# Shaping a minibinder for a bacterial Pleckstrin homology domain

How does a small protein cover a greasy surface while satisfying the polar groups scattered through it? This site, on a bacterial Pleckstrin homology domain-containing protein from Actinomycetes, mixes tryptophans and aliphatic side chains with arginines and backbone groups available for hydrogen bonding.

Target sequence: MQGKVVMMATIDIADGGVRVRFSSWERLAVWRDEVVVPSSAIKAVELVEEPVRRTRGGRAGVLISGVLKVGYWGLGTGTRQLVSARRGVPGLRIEIDRAVAGLPFDEVLVSAPNAADLVGVLV

Starting binder, 69 residues: EEFPIEVIFPPPKMSSRSRKLFFKLAAIAADSPVTEENIDSFLEILDKEAERLIREAEEEERRFAKLFQ

Structure prediction before any mutation:
């Protein structure tokens, strides 16, 4: 019963695309209310057991060492990551064609307790 | 044990208002030790403060727009 993970972003699937909605504090850390990735812009979707460990490079946002990351990662790596990840919560890695999506990042790493169900629908 | 909090200022293309709100949130976050025991309640407090900051900023925008409309 992990139902008290209320401060995490939520992931919805609509028309084969993905919508990530951020909690109020996350909106301030990522300076957007949500991210919409149309199905045409999704290059890959992967179930990840520990998305918090998949970040790379420089960062801007909030980091609670080894526990929580919210913001942008990937500075200096050539791949920009939008991140909302929590230790012990599996999530999705969504690889994006950012020109098609109109987004300033190439990858989303988001913890979601229902990630396994979501990957089954998207793949 | 306490988990260190690191808040790294976002890039300059963030709007002045968004930067101000993030800075206020970061100040709240930086003042609190975070532990395995309190992290969920810490995040709940952080989220409520964020809701308040957003609401206040939206109210300010409406008042400002009214003065110039």
């Amino acid at each position: 019963m992990q139902g008290k993970v209320v401060m995490m972003a939520t992931i919805d699937i609509a028309d084969g695309g993905v919508r990530v909605r951020f909690s109020s504090w996350e909106r301030l850390a990522v300076w957007r209310d949500e991210v919409v990735v149309p199905s045409s812009a999704i290059k890959a979707v992967e179930l990840v057991e520990e998305p918090v460990r998949r970040t790379r490079g420089g960062r801007a946002g909030v980091l609670i060492s080894g526990v929580l990351k919210v913001g942008y990662w990937g500075l200096g790596t050539g791949t920009r990551q939008l991140v909302s990840a929590r230790r012990g919560v599996p999530g999705l890695r969504i690889e994006i064609d950012r020109a098609v999506a109109g987004l300033p990042f190439d990858e989303v790493l988001v913890s979601a307790p229902n990630a396994a169900d979501l990957v089954g629908v998207l793949v | 044990e306490e988990f260190p909090i690191e808040v790294i200022f976002p890039p300059p293309k963030m709007s002045s208002r968004s930067r101000k709100l993030f800075f206020k949130l970061a100040a709240i976050a930086a003042d609190s030790p975070v532990t395995e025991e309190n992290i969920d309640s810490f995040l709940e407090i952080l989220d409520k403060e964020a809701e308040r900051l957003i609401r206040e900023a939206e109210e300010e925008e409406r008042r400002f727009a009214k003065l110039f409309q």

All structures and outcomes here are computed predictions, with no experimental confirmation.

The binder meets the site with two helices, a short strand and loops. Each candidate is made from the current lead, initially the starting binder, and compared with it. Target residues are labelled as such, and all others belong to the binder.

## 1. A50→K/E51→R

In the A50→K/E51→R variant, predicted binding is far weaker than in the current lead. A50, in helix 2, sits against target S24, W25 and L28, while E51 only grazes target S24. The variant has no reliable bound structure. Lysine may be too long for the alanine's space, though the neighboring charge reversal could also matter.

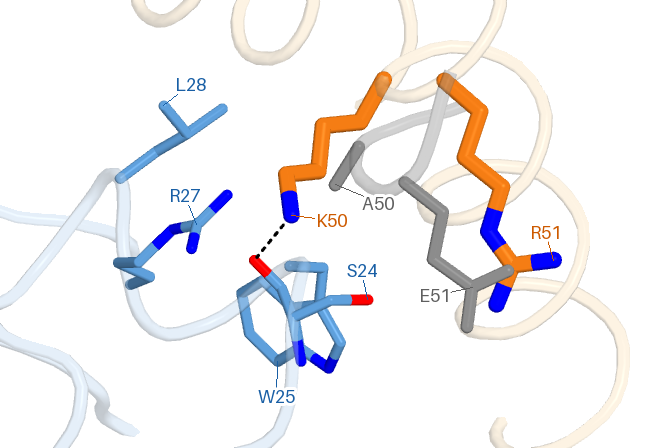
A50→K/E51→R beside target S24, W25, R27 and L28, with old side chains gray, new ones orange and target residues blue. Dashes in these pictures mark polar contacts in a single prediction; some don't hold up in repeat predictions, and the text doesn't count them.

## 2. D40→Q/F42→V

Applied to the current lead, D40→Q/F42→V is predicted to strongly disfavor binding. In helix 2, D40 forms a salt bridge with target R86, and F42 brushes target I64. The candidate cannot be placed with confidence, but glutamine lacks the charge for that bridge, and valine may leave the binder's own core underfilled.

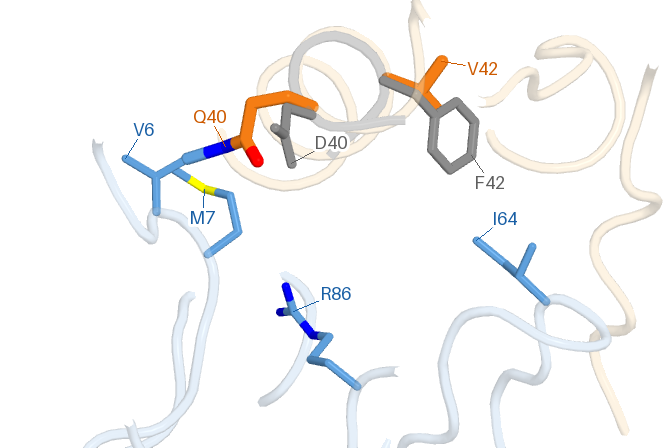
D40→Q/F42→V with target V6, M7, I64 and R86.

## 3. E6→D/A50→E

With E6→D/A50→E, the binder is expected to bind far less tightly. Strand residue E6 pairs its backbone with target L63 and its charge with target R59. No dependable complex emerges. The shorter aspartate may reach the arginine poorly, and glutamate at 50 would crowd a charge against target W25 and L28.

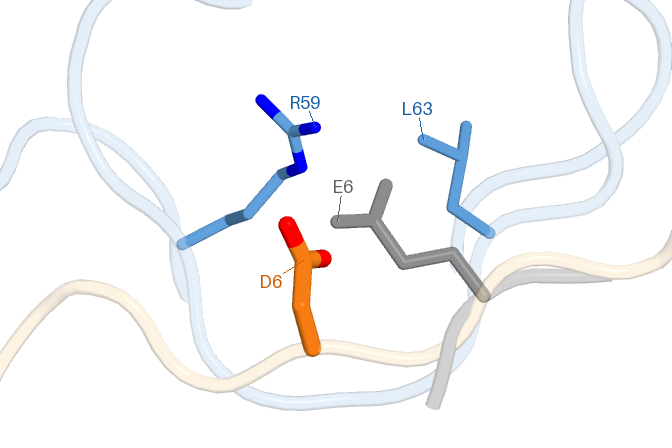
E6→D laid onto the current lead's pose, near target R59 and L63.

## 4. V7→L/D47→Y/I54→T

In the V7→L/D47→Y/I54→T variant, the modelled association is much weaker, and its geometry is uncertain. Strand residue V7 hardly meets the target, but in helix 2, D47 hydrogen-bonds to the backbone of target S24 and W25, and I54 rests on target L28. Tyrosine probably cannot reproduce those bonds, and threonine offers less nonpolar surface.

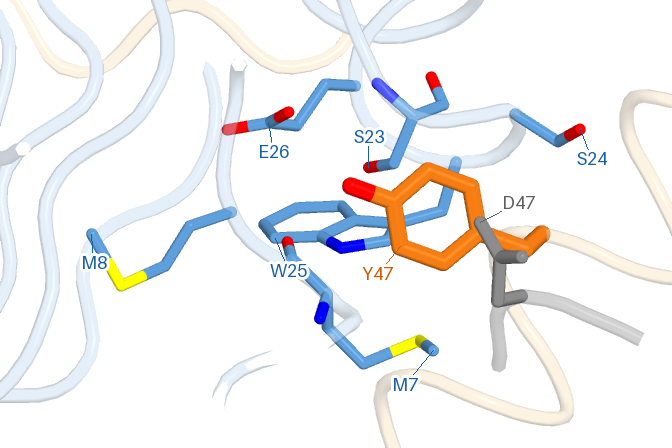
D47→Y laid onto the current lead's pose, near target M7, S23, S24 and W25.

## 5. F22→W/V34→M

Introducing F22→W/V34→M heavily disfavors binding in the prediction. F22, in helix 1, nestles among target L28, A29, G61 and V62, while loop residue V34 skims target I64. The larger indole may not fit, although without a trustworthy structure the methionine cannot be excluded as a cause.

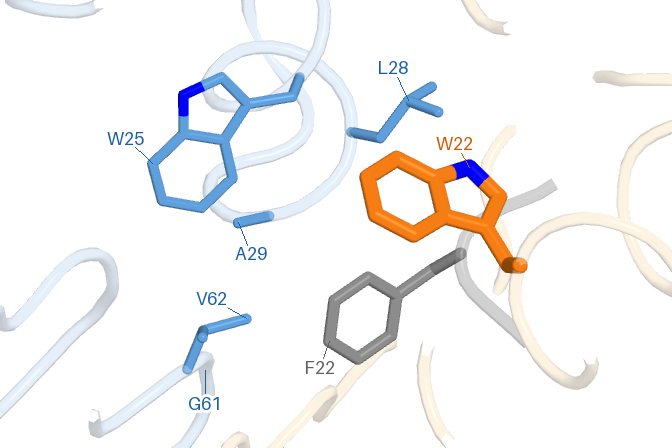
F22→W laid onto the current lead's pose, among target W25, L28, A29, G61 and V62.

## 6. L25→R/E36→G

With L25→R/E36→G, the binder is expected to hold much less tightly. L25, in helix 1, lies against target W25 and L28, and loop residue E36 forms a salt bridge with target R87. The new contacts are unresolved, but putting a charge in a nonpolar patch and removing an ion pair could both be costly.

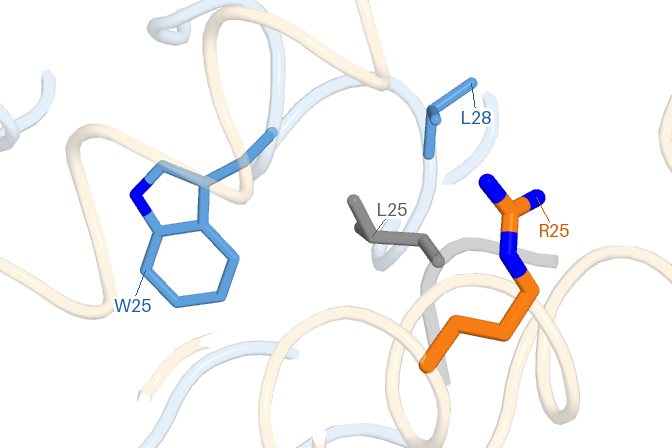
L25→R laid onto the current lead's pose, beside target W25 and L28.

## 7. A29→L/D47→E

In the A29→L/D47→E variant, predicted binding is stronger than in the current lead. A29 has no stable contact, whereas leucine reaches from helix 1 to target V62. E47 keeps the hydrogen bonds to the backbone of target S24 and W25, adds another to target S24 and touches target S23. Meanwhile F22 trades target V62 for target W31. Extra reach with similar chemistry may help at either mutated position, and both mutations are carried forward.

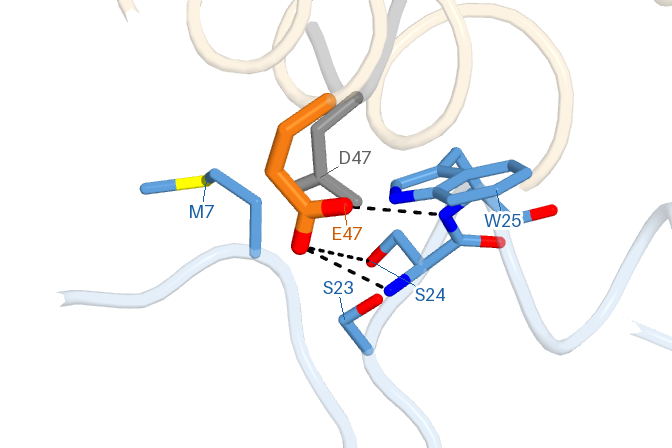
D47→E with target M7, S23, S24 and W25.

## 8. M14→G/A50→G

Applied to the new lead, M14→G/A50→G is predicted to disfavor binding. Loop position 14 largely lets go of target W31, as position 50 does of target S24, W25 and L28. E47 gains hydrogen bonds, but the salt bridge from D40 to target R86 disappears. The losses plausibly outweigh the gains.

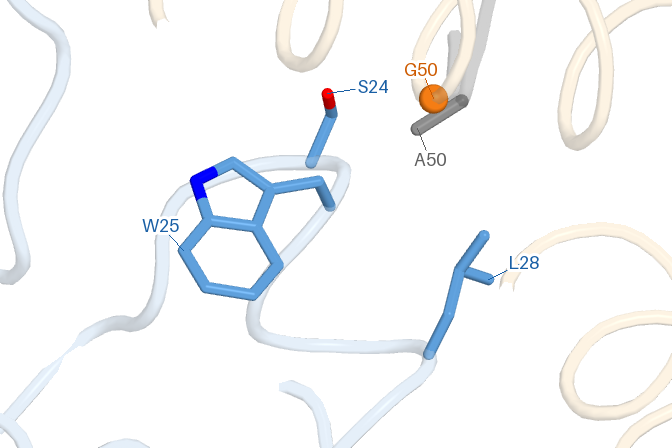
A50→G with target S24, W25 and L28.

## 9. P11→V/L29→F/L46→Q

With P11→V/L29→F/L46→Q, far looser binding is expected, and no convincing complex forms. Three nonpolar contacts are at stake: P11 with target W31, L29 with target V62 and L46 with target W25. Phenylalanine may overfill its space, and polar glutamine probably covers a tryptophan less well than leucine does.

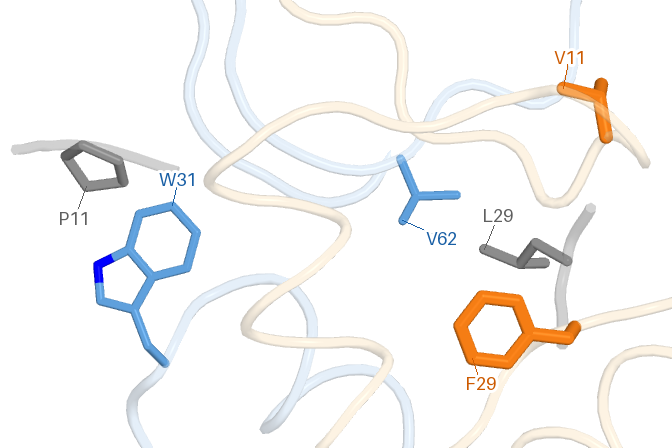
L29→F and P11→V laid onto the current lead's pose, with target W31 and V62.

## 10. E6→S/L46→F/E47→S

In the E6→S/L46→F/E47→S variant, computed binding is far weaker, with no reliable placement. Serine cannot replace the salt bridge from E6 to target R59, and is probably too short for E47's hydrogen bonds to target S24 and W25. Phenylalanine at 46 may also crowd that tryptophan.

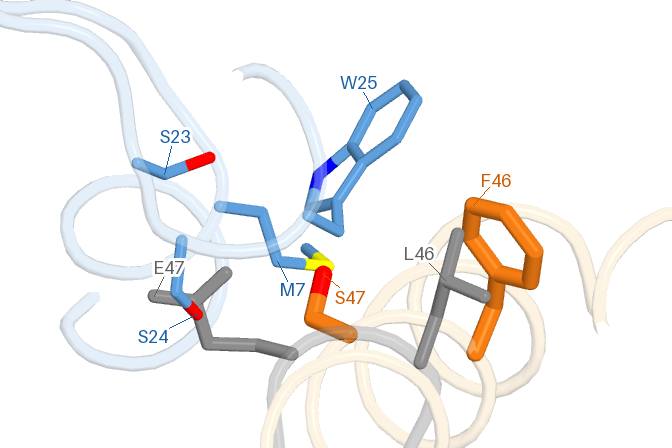
E47→S and L46→F with target M7, S23, S24 and W25.

## 11. M14→G/S18→Q

Applied to the current lead, M14→G/S18→Q is predicted to be roughly binding-neutral. Glycine again gives up most contact with target W31, but Q18 and R19 in helix 1 now lean on the ring. This suggests that other side chains can stand in for the methionine. The lead is unchanged.

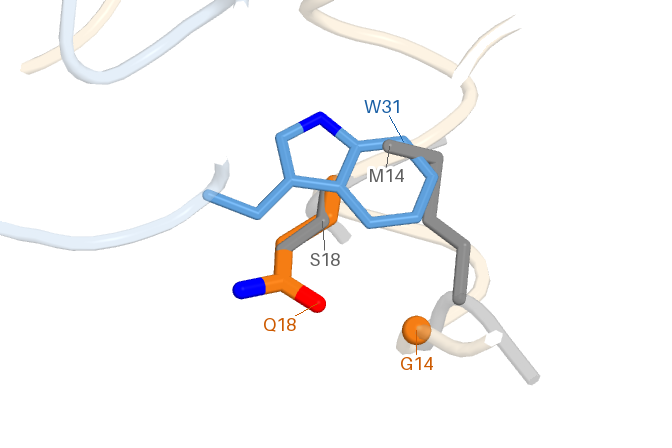
S18→Q and M14→G around target W31.

## 12. I8→Y/L25→I

With I8→Y/L25→I, the binder is expected to bind about as tightly. Loop residue Y8 preserves the backbone bond to target G61 and the packing against target R59 and A60, adding a hydrogen bond to the arginine. I25 keeps target L28 but loses target A29, and F22 slips off target W31. Gains and losses may cancel, and neither mutation is kept.

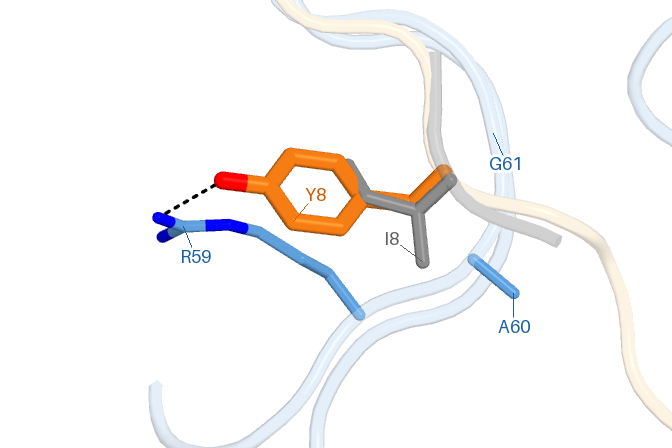
I8→Y with target R59, A60 and G61.

## 13. F9→W/F22→V/L43→Q

In the F9→W/F22→V/L43→Q variant, modelled binding is much weaker. V22 loses the phenylalanine's packing against target A29, W31 and G61. Q43, in helix 2, keeps target M7 and hydrogen-bonds to target R86, but leaves target W25 and L68, while D40 loses its salt bridge. W9 finds no lasting contact. New polar bonds apparently do not repay the lost packing.

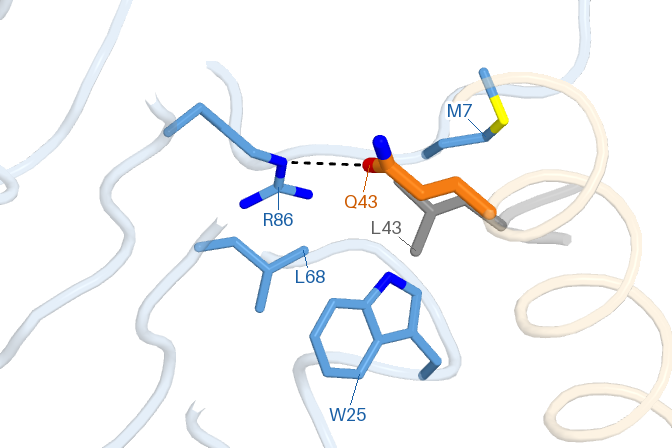
L43→Q with target M7, W25, L68 and R86.

## 14. S16→P/R17→F/I54→L

Introducing S16→P/R17→F/I54→L disfavors binding in the prediction. Positions 16 and 17, in helix 1, have no consistent target contact before or after. L54 retains target S24 and L28 but loses target R27. That loss may matter, or the other mutations may disturb helix 1.

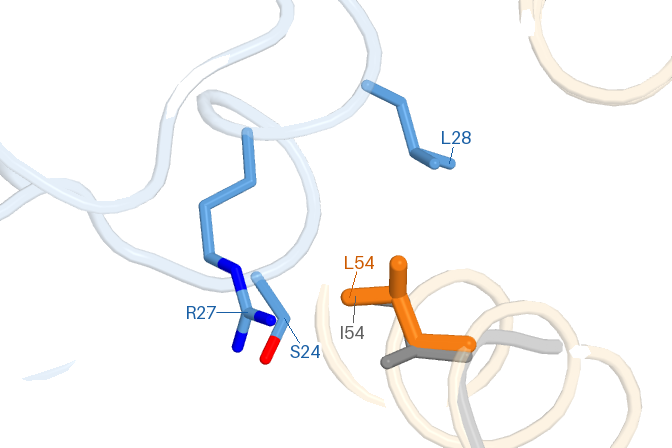
I54→L with target S24, R27 and L28.

## 15. I5→Y/L43→P

With I5→Y/L43→P, the binder is expected to bind far less tightly. Strand residue I5 contacts target I64, and L43 fits against target M7, W25 and L68. The variant's bound arrangement is uncertain. Proline lacks a backbone hydrogen-bond donor and probably distorts helix 2, while tyrosine may be too bulky at 5.

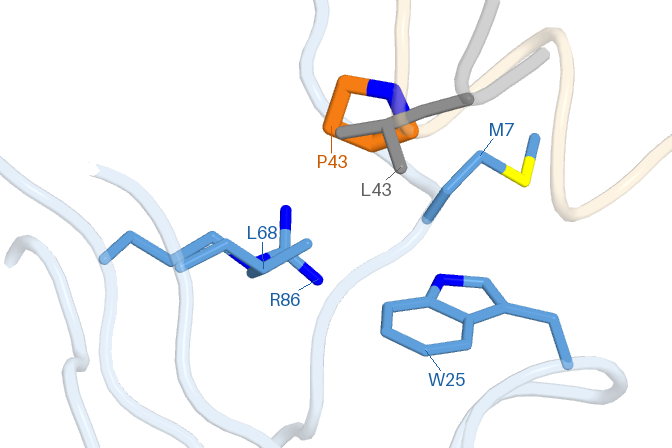
L43→P with target M7, W25, L68 and R86.

## 16. P33→R/I54→L

In the P33→R/I54→L variant, predicted binding is stronger. Loop position 33 makes no stable target contact either way, and L54 here touches target S24, R27 and L28, as isoleucine does. V34 gains contact with target I64 while F3 loses it. Removing proline may let the loop settle, but the contacts do not clearly explain the gain. This candidate becomes the current lead.

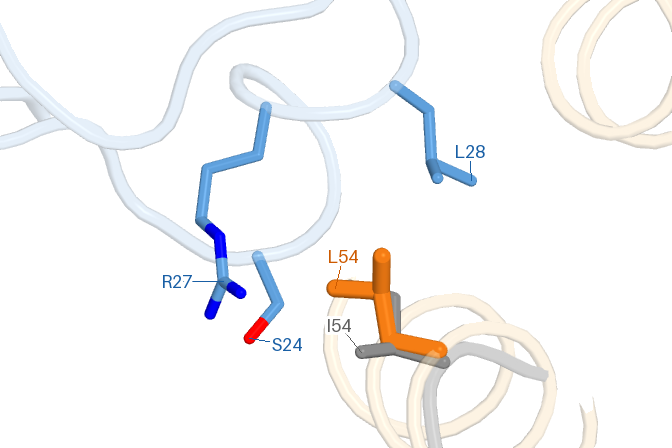
I54→L beside target S24, R27 and L28.

## 17. M14→G/L21→A

Applied to the current lead, M14→G/L21→A is predicted to disfavor binding. G14 scarcely reaches target W31, and A21, in helix 1, only grazes target L28. F22, L25 and V34 also shed contacts, suggesting that trimming both side chains loosens the wider nonpolar surface.

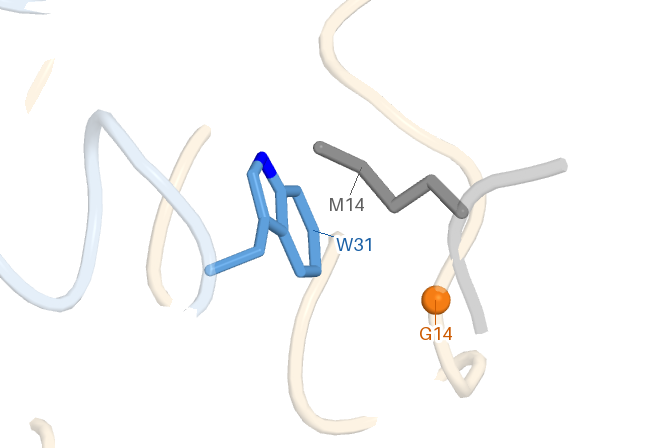
M14→G beside target W31.

## 18. P11→G/A50→G/E51→A

With P11→G/A50→G/E51→A, the binder is expected to bind more tightly. In this lead P11 has no persistent contact, and neither does its replacement. G50 draws back from target S24, W25 and L28, and position 51 still just brushes target S24. E47 gains packing with target V6 and a hydrogen bond to target S23, although K13 approaches the like-charged target R80. Glycine may give E47 room to settle, but A50→G also appears in candidate 8, so its value seems to depend on context. All three mutations are kept.

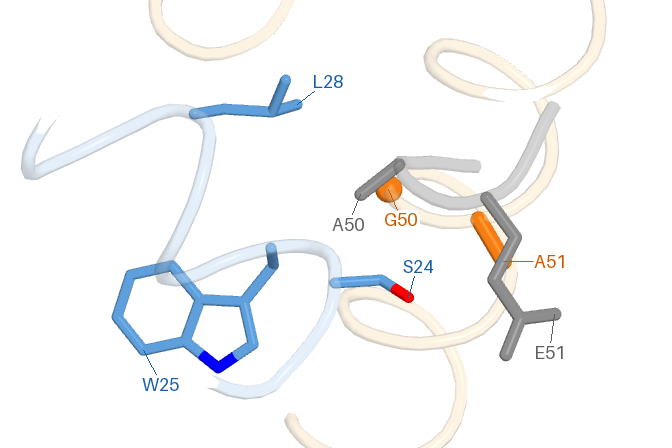
A50→G and E51→A with target S24, W25 and L28.

## The resulting design

Candidate 18 is the best overall and is predicted to bind far more strongly than the starting binder. It carries P11→G/A29→L/P33→R/D47→E/A50→G/E51→A/I54→L.

Final sequence: EEFPIEVIFPGPKMSSRSRKLFFKLAAILADSRVTEENIDSFLEILEKEGARLLREAEEEERRFAKLFQ

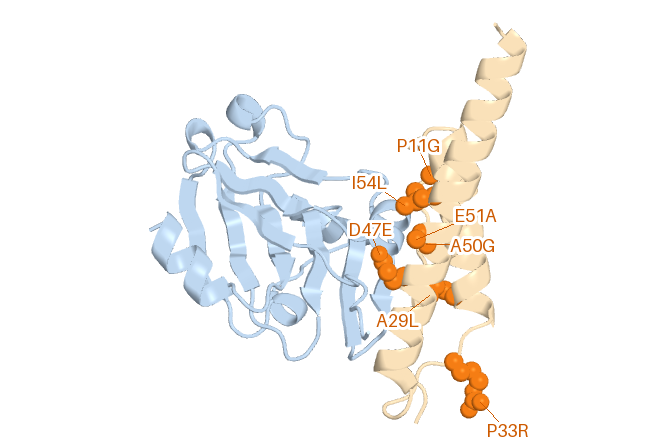
The final complex, with the target pale blue, the binder pale orange and side chains that differ from the start as orange spheres.

## What this target wants

Because every candidate combines mutations, preferences at single positions are inferences. The predictions favor broad nonpolar coverage: L21, L25, L46, L53 and L54 over the target helix bearing W25 and L28, F22 against target A29, W31 and G61, and L29 on target V62. I5, V34 and F42 cover target I64, while target W31 is served by P10 and M14, with glutamine at 18 a possible substitute for the methionine.

They also favor polar anchors: glutamate at 47 bonding to target S23, S24 and W25, backbone pairing from positions 4, 6 and 8, and acids at 6 and 36 facing target R59 and R87. Position 50 does best when small.

The predictions argue against long charged residues at 50, arginine at 25, resizing F22, glutamine or proline in place of helix 2 leucines, and removing the acids that anchor the interface.